# Nanobody designs against a Shewanella STAS domain-containing protein

Target, a STAS domain-containing protein from Shewanella: MLEFVTQGDRCKLVGELSQQAVVQHWPKVDGLIGNQVNNLDLSGLIYSDTAGIALLIHLCGLATQAGRTLTLHSAPAQLQKLIGLYDLQDFFVEEAQ

Starting nanobody, numbered sequentially along the chain: EVQLVESGGGLVQTGGSLRLSCTASGSISNFLFMGWYRQVPGTQYELVAGILADGGELYEDSVKGRFTISRDNAKNTLYLQMNSLKPEDTGMYYCAGFRVGQRRWSWGQGTQVTVSS

A model of the two together, with the target as the first chain:
């Protein structure tokens, strides 16, 4: 199950970002995130696969097309492995604190 | 850098069909994701349909059952078969994708689809 918890300009993703969740949410995610959110907090994700990565990259692409930057924060260890496998570090921010 | 070029748009009556093509200047086999986006002027882009590297297909709810995405890796071409078209399907349709290793999006110039009532 995947939930979106929005607070101001940040949205926290909680749960599993899997192909099933991607198929369920992708048509609506643009409306759920909105044009006010510039920061996604990934620390609540317990799982992601290639479909999940594609969704995150999609959101970044949409923001760029709108003249905005969507920053992805605090990817958990499992997602960091996928990020490294696909050489996508430039899309993700790992803040020291 | 891979360039994407759309074709197949046009004017069609309600209930009609169109097939959009998106030809890439290089291999499409290493795209993490490719998809069709549409925009009505003054609005945000919306994903209409997408296809993942593993063949998984994604559809916006309003087009499910009417549109079919597919790709032909040998021809480096992505397709969108659009059936039972409605006036609300009118818009500029863009082919876009993200290649592994290049770490950037490729976007086409768009092809206009207009559905008359």
């Amino acid at each position: 199950m995947l939930e979106f918890v929005t607070q101001g300009d940040r949205c926290k993703l909680v749960g599993e970002l899997s192909q099933q969740a991607v198929v369920q949410h992708w048509p609506k995610v643009d409306g759920l995130i909105g044009n006010q959110v510039n920061n996604l907090d990934l620390s609540g994700l317990i799982y992601s696969d290639t479909a999940g990565i594609a969704l995150l990259i999609h959101l970044c692409g949409l923001a760029t097309q709108a003249g905005r930057t969507l920053t992805l924060h605090s990817a958990p260890a499992q997602l960091q492995k996928l990020i490294g496998l696909y050489d996508l570090q430039d899309f993700f921010v790992e803040e020291a604190q | 850098e891979v360039q994407l070029v759309e074709s197949g748009g046009g004017l069609v009556q309600t209930g009609g069909s169109l097939r959009l093509s998106c030809t890439a200047s290089g291999s499409i086999s290493n795209f993490l994701f490719m998809g069709w986006y549409r925009q009505v002027p003054g609005t945000q882009y919306e994903l209409v349909a997408g296809i993942l590297a593993d063949g998984g297909e994604l559809y916006e709810d309003s087009v499910k059952g009417r549109f079919t995405i597919s790709r032909d890796n040998a021809k480096n071409t992505l397709y969108l078969q659009m059936n039972s078209l409605k006036p609300e399907d009118t818009g500029m349709y863009y082919c876009a994708g993200f290649r592994v290793g290049q770490r950037r999006w490729s976007w086409g110039q768009g092809t206009q689809v207009t559905v008359s009532s």

All structures and binding outcomes here were computed, not measured.

## 1. Positions 52 and 57

Tyrosines in place of Leu52 and Glu57, both in CDR2, were predicted to weaken binding severely. Leu52 had packed against the target's Ala51, while Glu57 only grazed its Val23. The variant could not be placed reliably, so crowding by the larger rings was only a possible cause. The starting nanobody remained the parent sequence.

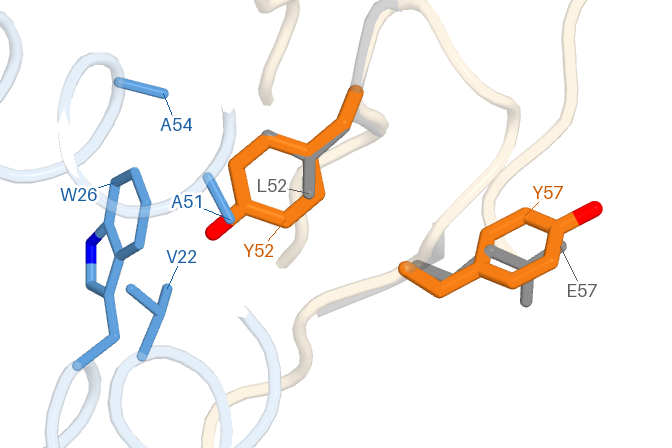
Tyrosines in place of Leu52 and Glu57, overlaid on the parent's pose near Val22, Trp26, Ala51 and Ala54, with old side chains gray, new ones orange and target residues blue. Here and below, any dashes link polar atoms that lie close in one sampled model; the description keeps to bonds found in a majority of the models.

## 2. Position 33

With leucine in place of Phe33 in CDR1, predicted binding improved. The ring had rested on the target's Trp26, whereas leucine met its His58, perhaps fitting more easily between these helix-side residues. The binder's Asp54 also reached the target's Gln19. This design became the parent sequence.

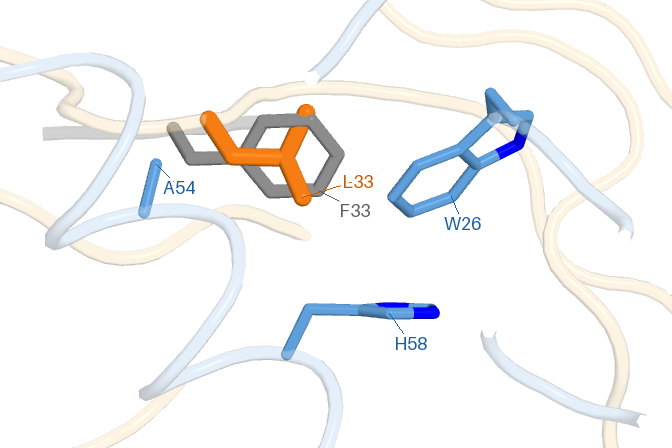
Leucine in place of Phe33, with target residues Trp26, Ala54 and His58.

## 3. Position 102

Alanine in place of Gln102 in CDR3 left predicted binding essentially unchanged. Glutamine had made no lasting contact, and alanine only brushed the target's Phe91, so little seemed to depend on this side chain. The mutation was not kept.

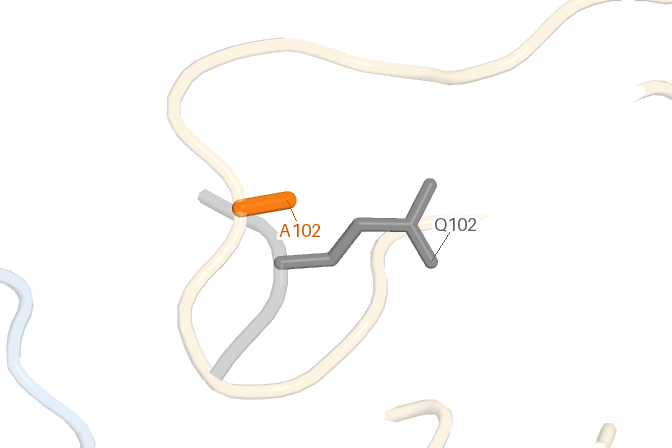
Alanine in place of Gln102, with no target residue near enough to show.

## 4. Positions 53 and 98

Leucine in place of Ala53 and alanine in place of Phe98 were together predicted to stabilize the complex. Leu53 packed on the target's Thr50, which alanine had hardly reached. Ala98 kept the target's Ile57 and Phe91 but gave up Leu88, which the binder's Leu32 picked up, possibly using the freed space. The binder's Gly101 gained a backbone hydrogen bond with the target's Tyr86, while Arg103 lost its salt bridge to the target's Asp87. Both mutations were carried forward.

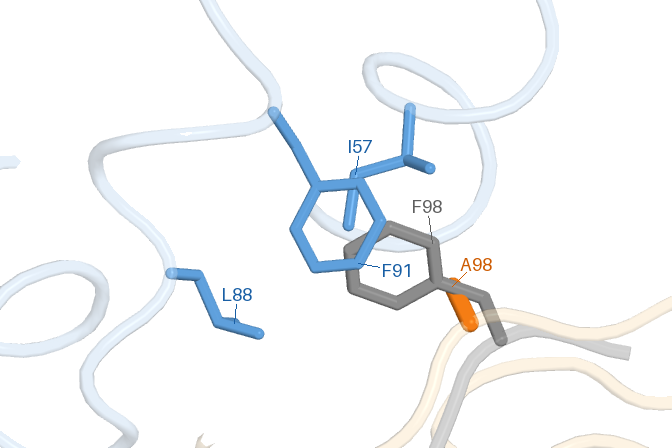
Alanine in place of Phe98, with target residues Ile57, Leu88 and Phe91.

## 5. Positions 100 and 103

Predicted binding improved again with isoleucine in place of Val100 and lysine in place of Arg103. These conservative CDR3 mutations kept the same target partners, Tyr86 and Asp90 respectively. The binder's Leu32 gained the target's Ala54, but the backbone bond from Gly101 dropped out. The contacts did not clearly explain the gain, and both mutations entered the parent sequence.

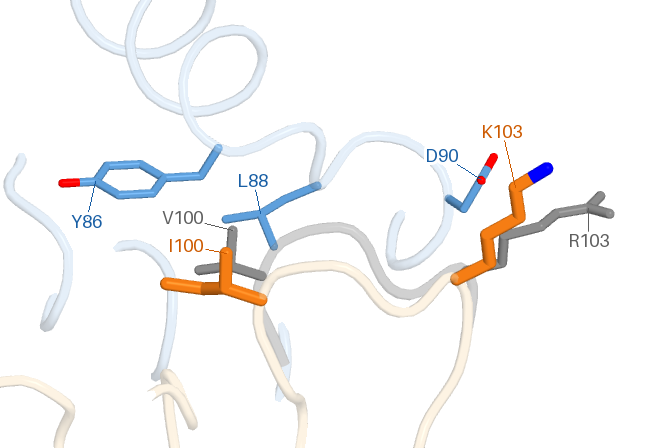
Isoleucine in place of Val100 and lysine in place of Arg103, with target residues Tyr86, Leu88 and Asp90.

## 6. Positions 33, 59 and 100

Glycine in place of Leu33, phenylalanine in place of Tyr59 and glutamine in place of Ile100 sharply reduced predicted binding. No dependable pose emerged. In the parent, Leu33 and Tyr59 had lightly touched the target's Trp26, and Ile100 had packed on its Tyr86. Losing nonpolar side chains at 33 and 100 may have mattered, but the effects could not be separated. All three were discarded.

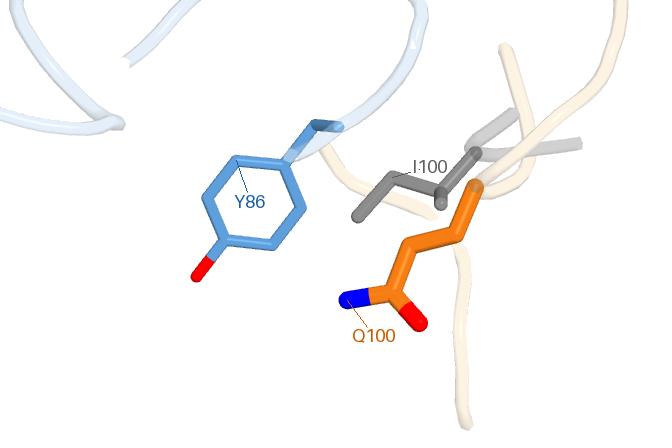
Glutamine in place of Ile100, overlaid on the parent's pose beside the target's Tyr86.

## 7. Positions 56, 102 and 105

Threonine in place of Gly56, alanine in place of Gln102 and methionine in place of Trp105 were predicted to strengthen binding. Thr56 hydrogen-bonded to the target's Gln19, which glycine had only skimmed. Met105 kept the target's Ile57 and Phe91 and traded His58 for Gly61, as a flexible nonpolar chain might. Ala102 made only glancing contacts and had been neutral alone, suggesting that the other two mattered more. This became the parent sequence.

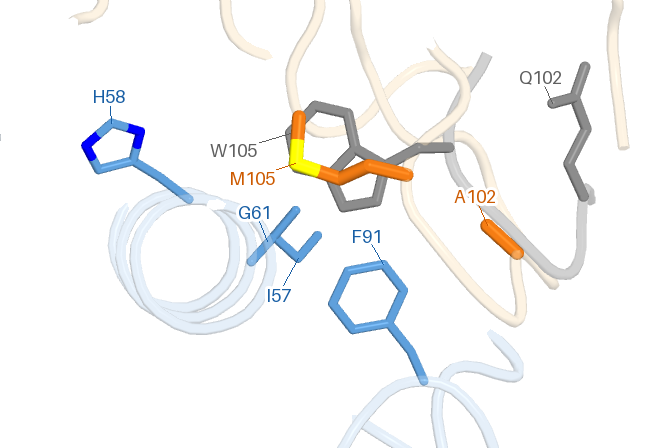
Methionine in place of Trp105 and alanine in place of Gln102, with target residues Ile57, His58, Gly61 and Phe91.

## 8. Positions 33, 54 and 100

Histidine in place of Leu33, asparagine in place of Asp54 and valine in place of Ile100 were predicted to destabilize the complex greatly. The model found no convincing pose. Valine had been tolerated earlier and Asp54 made only faint contacts, so suspicion fell on the polar histidine, where leucine had packed on the target's Trp26 and His58. None was retained.

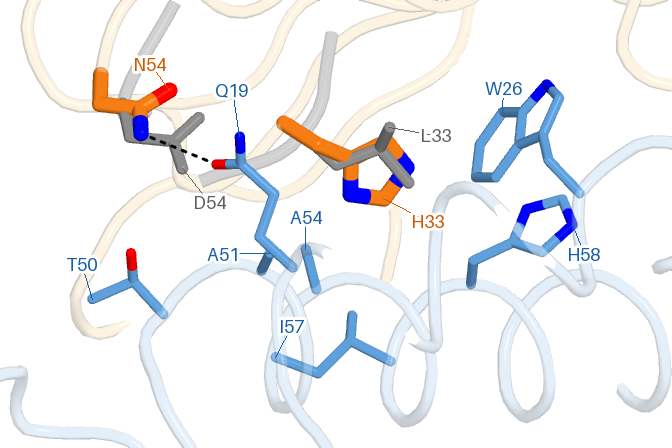
Histidine in place of Leu33 and asparagine in place of Asp54, with target residues including Gln19, Trp26, Ala51 and His58.

## 9. Position 53

Arginine in place of Leu53 reduced predicted binding. Leucine had packed against the target's Thr50 and Tyr86, while arginine merely grazed Tyr86. A long, charged side chain apparently suited this spot less than a compact hydrophobic one, and Leu53 stayed.

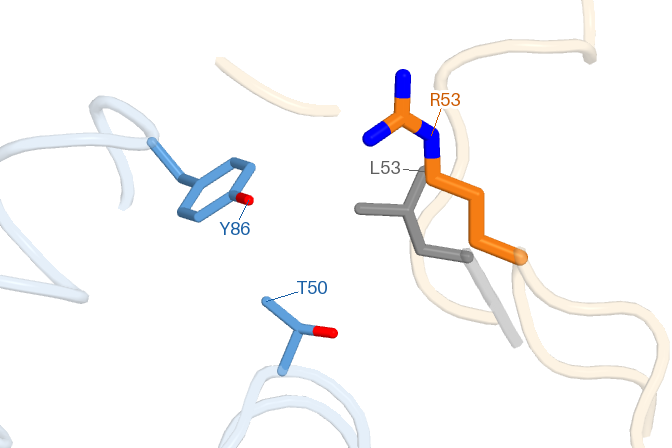
Arginine in place of Leu53, with target residues Thr50 and Tyr86.

## 10. Positions 33, 52 and 101

With tyrosines in place of Leu33, Leu52 and Gly101, predicted binding fell steeply. The pose was too uncertain to interpret. In the parent, Leu33 had met the target's Trp26 and His58, Leu52 its Ala51 and Ala54, and Gly101 the backbone of its Tyr86. Tyr52 also featured in the first design, hinting at limited room against those alanines, though it was never tested alone. The parent sequence stood.

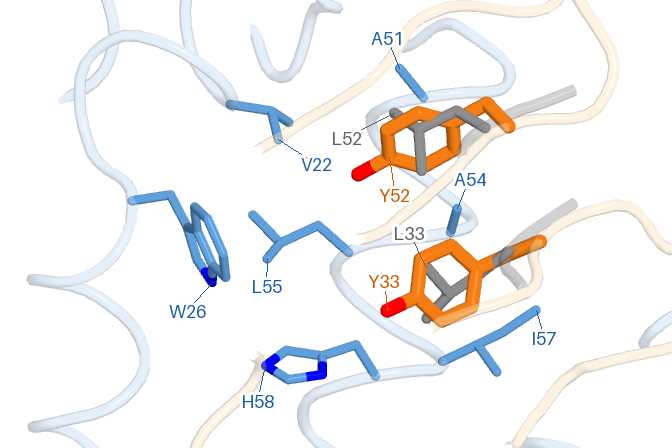
Tyrosines in place of Leu52 and Leu33, with target residues including Trp26, Ala51, Ala54 and His58.

## 11. Position 105

Glycine in place of Met105 was predicted to weaken binding. Methionine's packing on the target's Ile57, Gly61 and Phe91 shrank to a light touch on Phe91, presumably leaving this nonpolar patch underfilled. Met105 was retained.

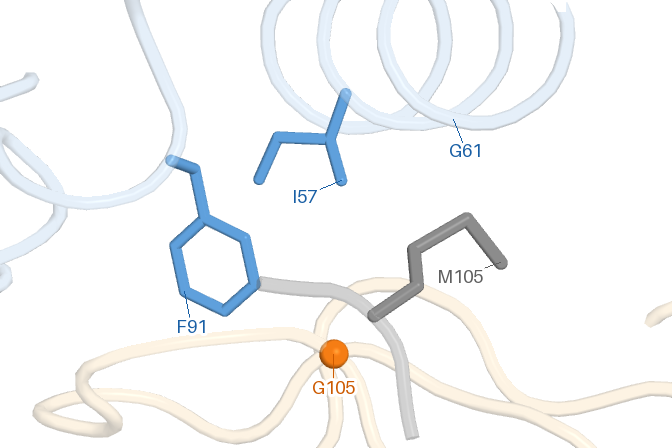
Glycine in place of Met105, with target residues Ile57, Gly61 and Phe91.

## 12. Positions 56 and 105

Predicted binding was reduced by isoleucine in place of Thr56 and leucine in place of Met105. Lacking a hydroxyl, Ile56 packed on the target's Gln19 without hydrogen-bonding to it. Leu105 kept the target's Gly61 but lost Ile57 and Phe91. Either loss could have been responsible, and neither mutation was kept.

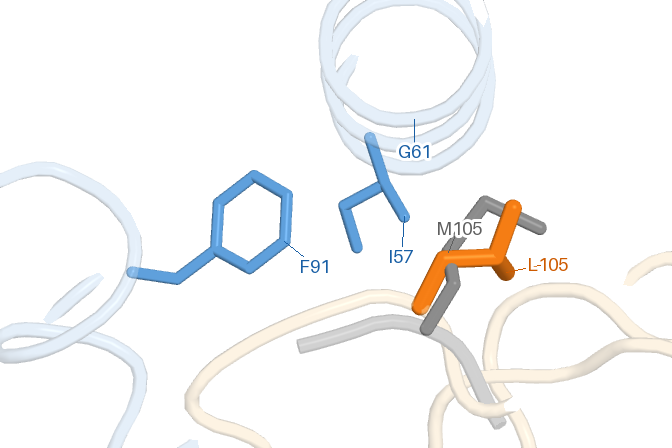
Leucine in place of Met105, with target residues Ile57, Gly61 and Phe91.

## 13. Position 53

Serine in place of Leu53 was predicted to destabilize the complex. The small, polar side chain held neither Thr50 nor Tyr86 of the target. Together with the arginine result, this suggested a need for hydrophobic bulk here, so leucine remained.

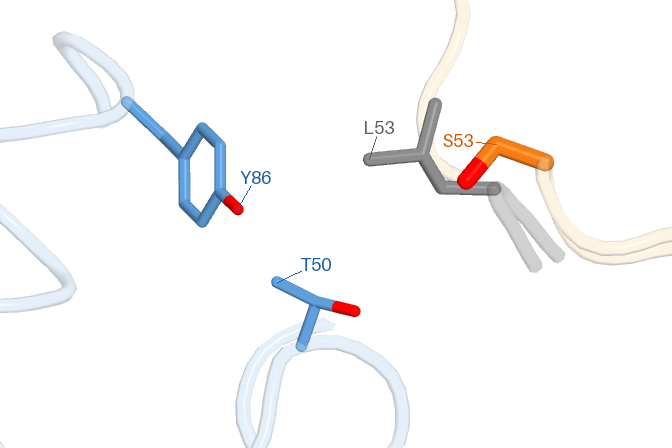
Serine in place of Leu53, with target residues Thr50 and Tyr86.

## 14. Position 101

Proline in place of Gly101 lowered predicted binding. It packed on the target's Asp87 but lost glycine's backbone hydrogen bond with Tyr86. Proline lacks an amide hydrogen and restricts the backbone, either of which could have disturbed CDR3. The mutation was dropped.

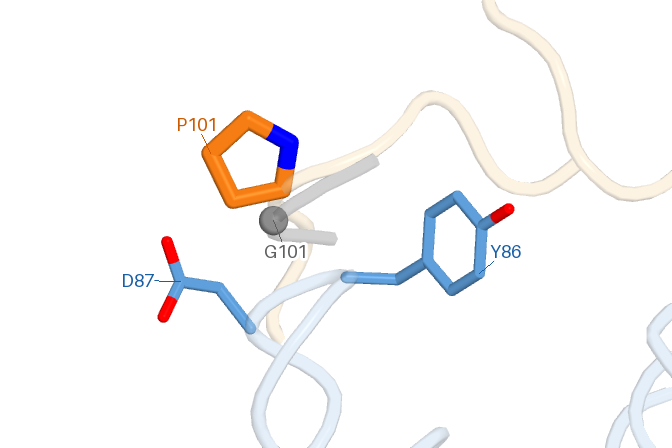
Proline in place of Gly101, with target residues Tyr86 and Asp87.

## 15. Position 101

With alanine in place of Gly101, predicted binding stayed about the same. Alanine preserved the backbone bond with the target's Tyr86 and added packing on Asp87. A small side chain therefore seemed acceptable, which pointed to the backbone as proline's problem. The parent sequence kept glycine.

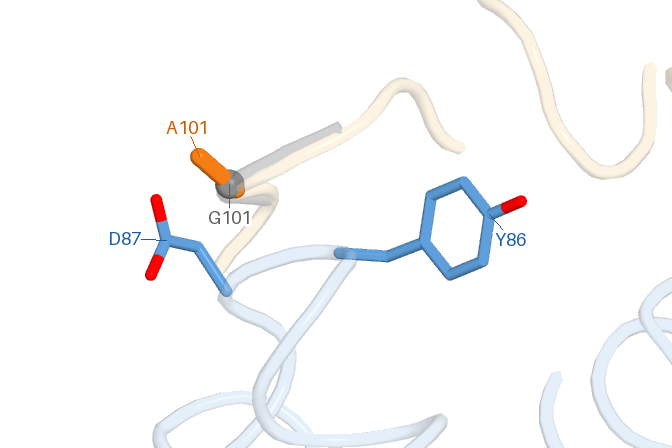
Alanine in place of Gly101, with target residues Tyr86 and Asp87.

## 16. Positions 100 and 105

Leucine in place of Ile100 and valine in place of Met105 were predicted to weaken binding greatly. Leu100 still packed on the target's Tyr86, and the shorter Val105 kept Gly61 and Phe91 but missed Ile57. The binder's Ala98 also lost the target's Ile57, and Leu53 lost Tyr86. These losses did not fully account for so large a drop. Both mutations were set aside.

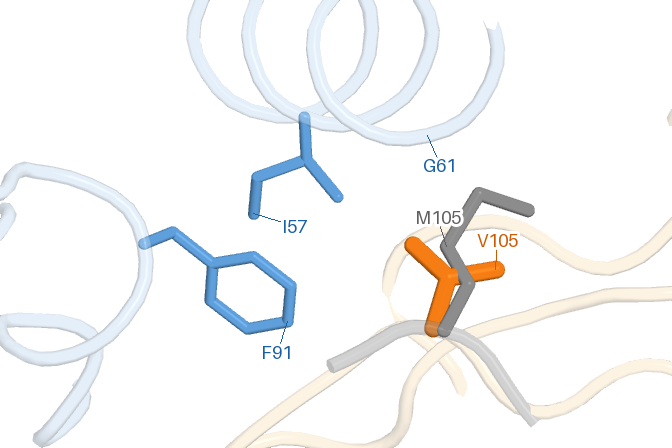
Valine in place of Met105, with target residues Ile57, Gly61 and Phe91.

## 17. Position 34

Leucine in place of Met34 in CDR1 improved predicted binding. Neither residue made steady contact with the target, so the contacts offered no explanation. This position usually faces the nanobody's core and may have influenced how the loop sat. The mutation was kept.

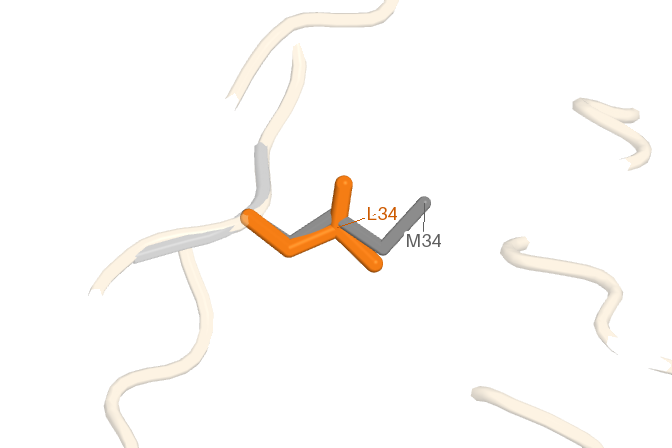
Leucine in place of Met34, with no target residue near enough to show.

Design 17 was the best overall, with a confidently modelled interface and predicted binding far stronger than at the start.

Final sequence: EVQLVESGGGLVQTGGSLRLSCTASGSISNFLLLGWYRQVPGTQYELVAGILLDGTELYEDSVKGRFTISRDNAKNTLYLQMNSLKPEDTGMYYCAGARIGAKRMSWGQGTQVTVSS

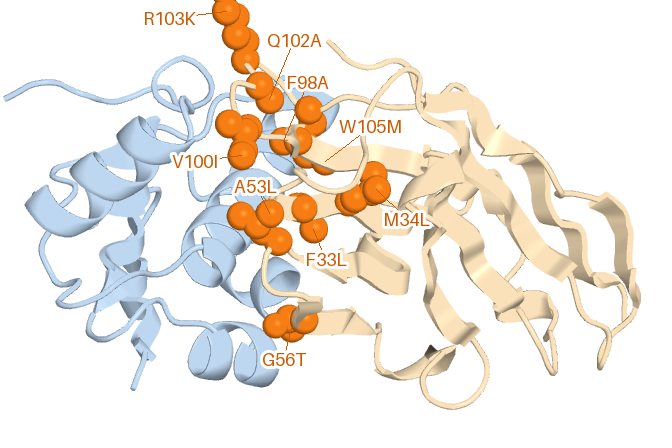
The final complex, with the target pale blue, the binder pale orange and side chains that differ from the start as orange spheres.

The predictions favored covering this target's largely helical surface with medium-sized nonpolar side chains. The binder's Leu33 met the target's Trp26 and His58, Leu52 met Ala51 and Ala54, and Leu53 and Ile100 shared Tyr86. Ala98 and Met105 covered the patch around the target's Ile57 and Phe91, while the unchanged Leu32 packed on Ile53, Ile57, Tyr86 and Leu88. Binder residues Leu47 and Leu58 also rested on the target's Trp26.

The favored models added hydrogen bonds from the binder's Thr56, Tyr37 and Trp107 to the target's Gln19, His58 and Gln65 respectively. They also had a small residue at 101, bonded through its backbone to the target's Tyr86, and Lys103 against the target's Asp90.

Single mutations argued against arginine or serine at 53, proline at 101 and glycine at 105. Tyrosine at 52, glycine, histidine or tyrosine at 33, and leucine or valine at 105 also looked unfavorable for predicted binding, though these were tested only alongside other mutations.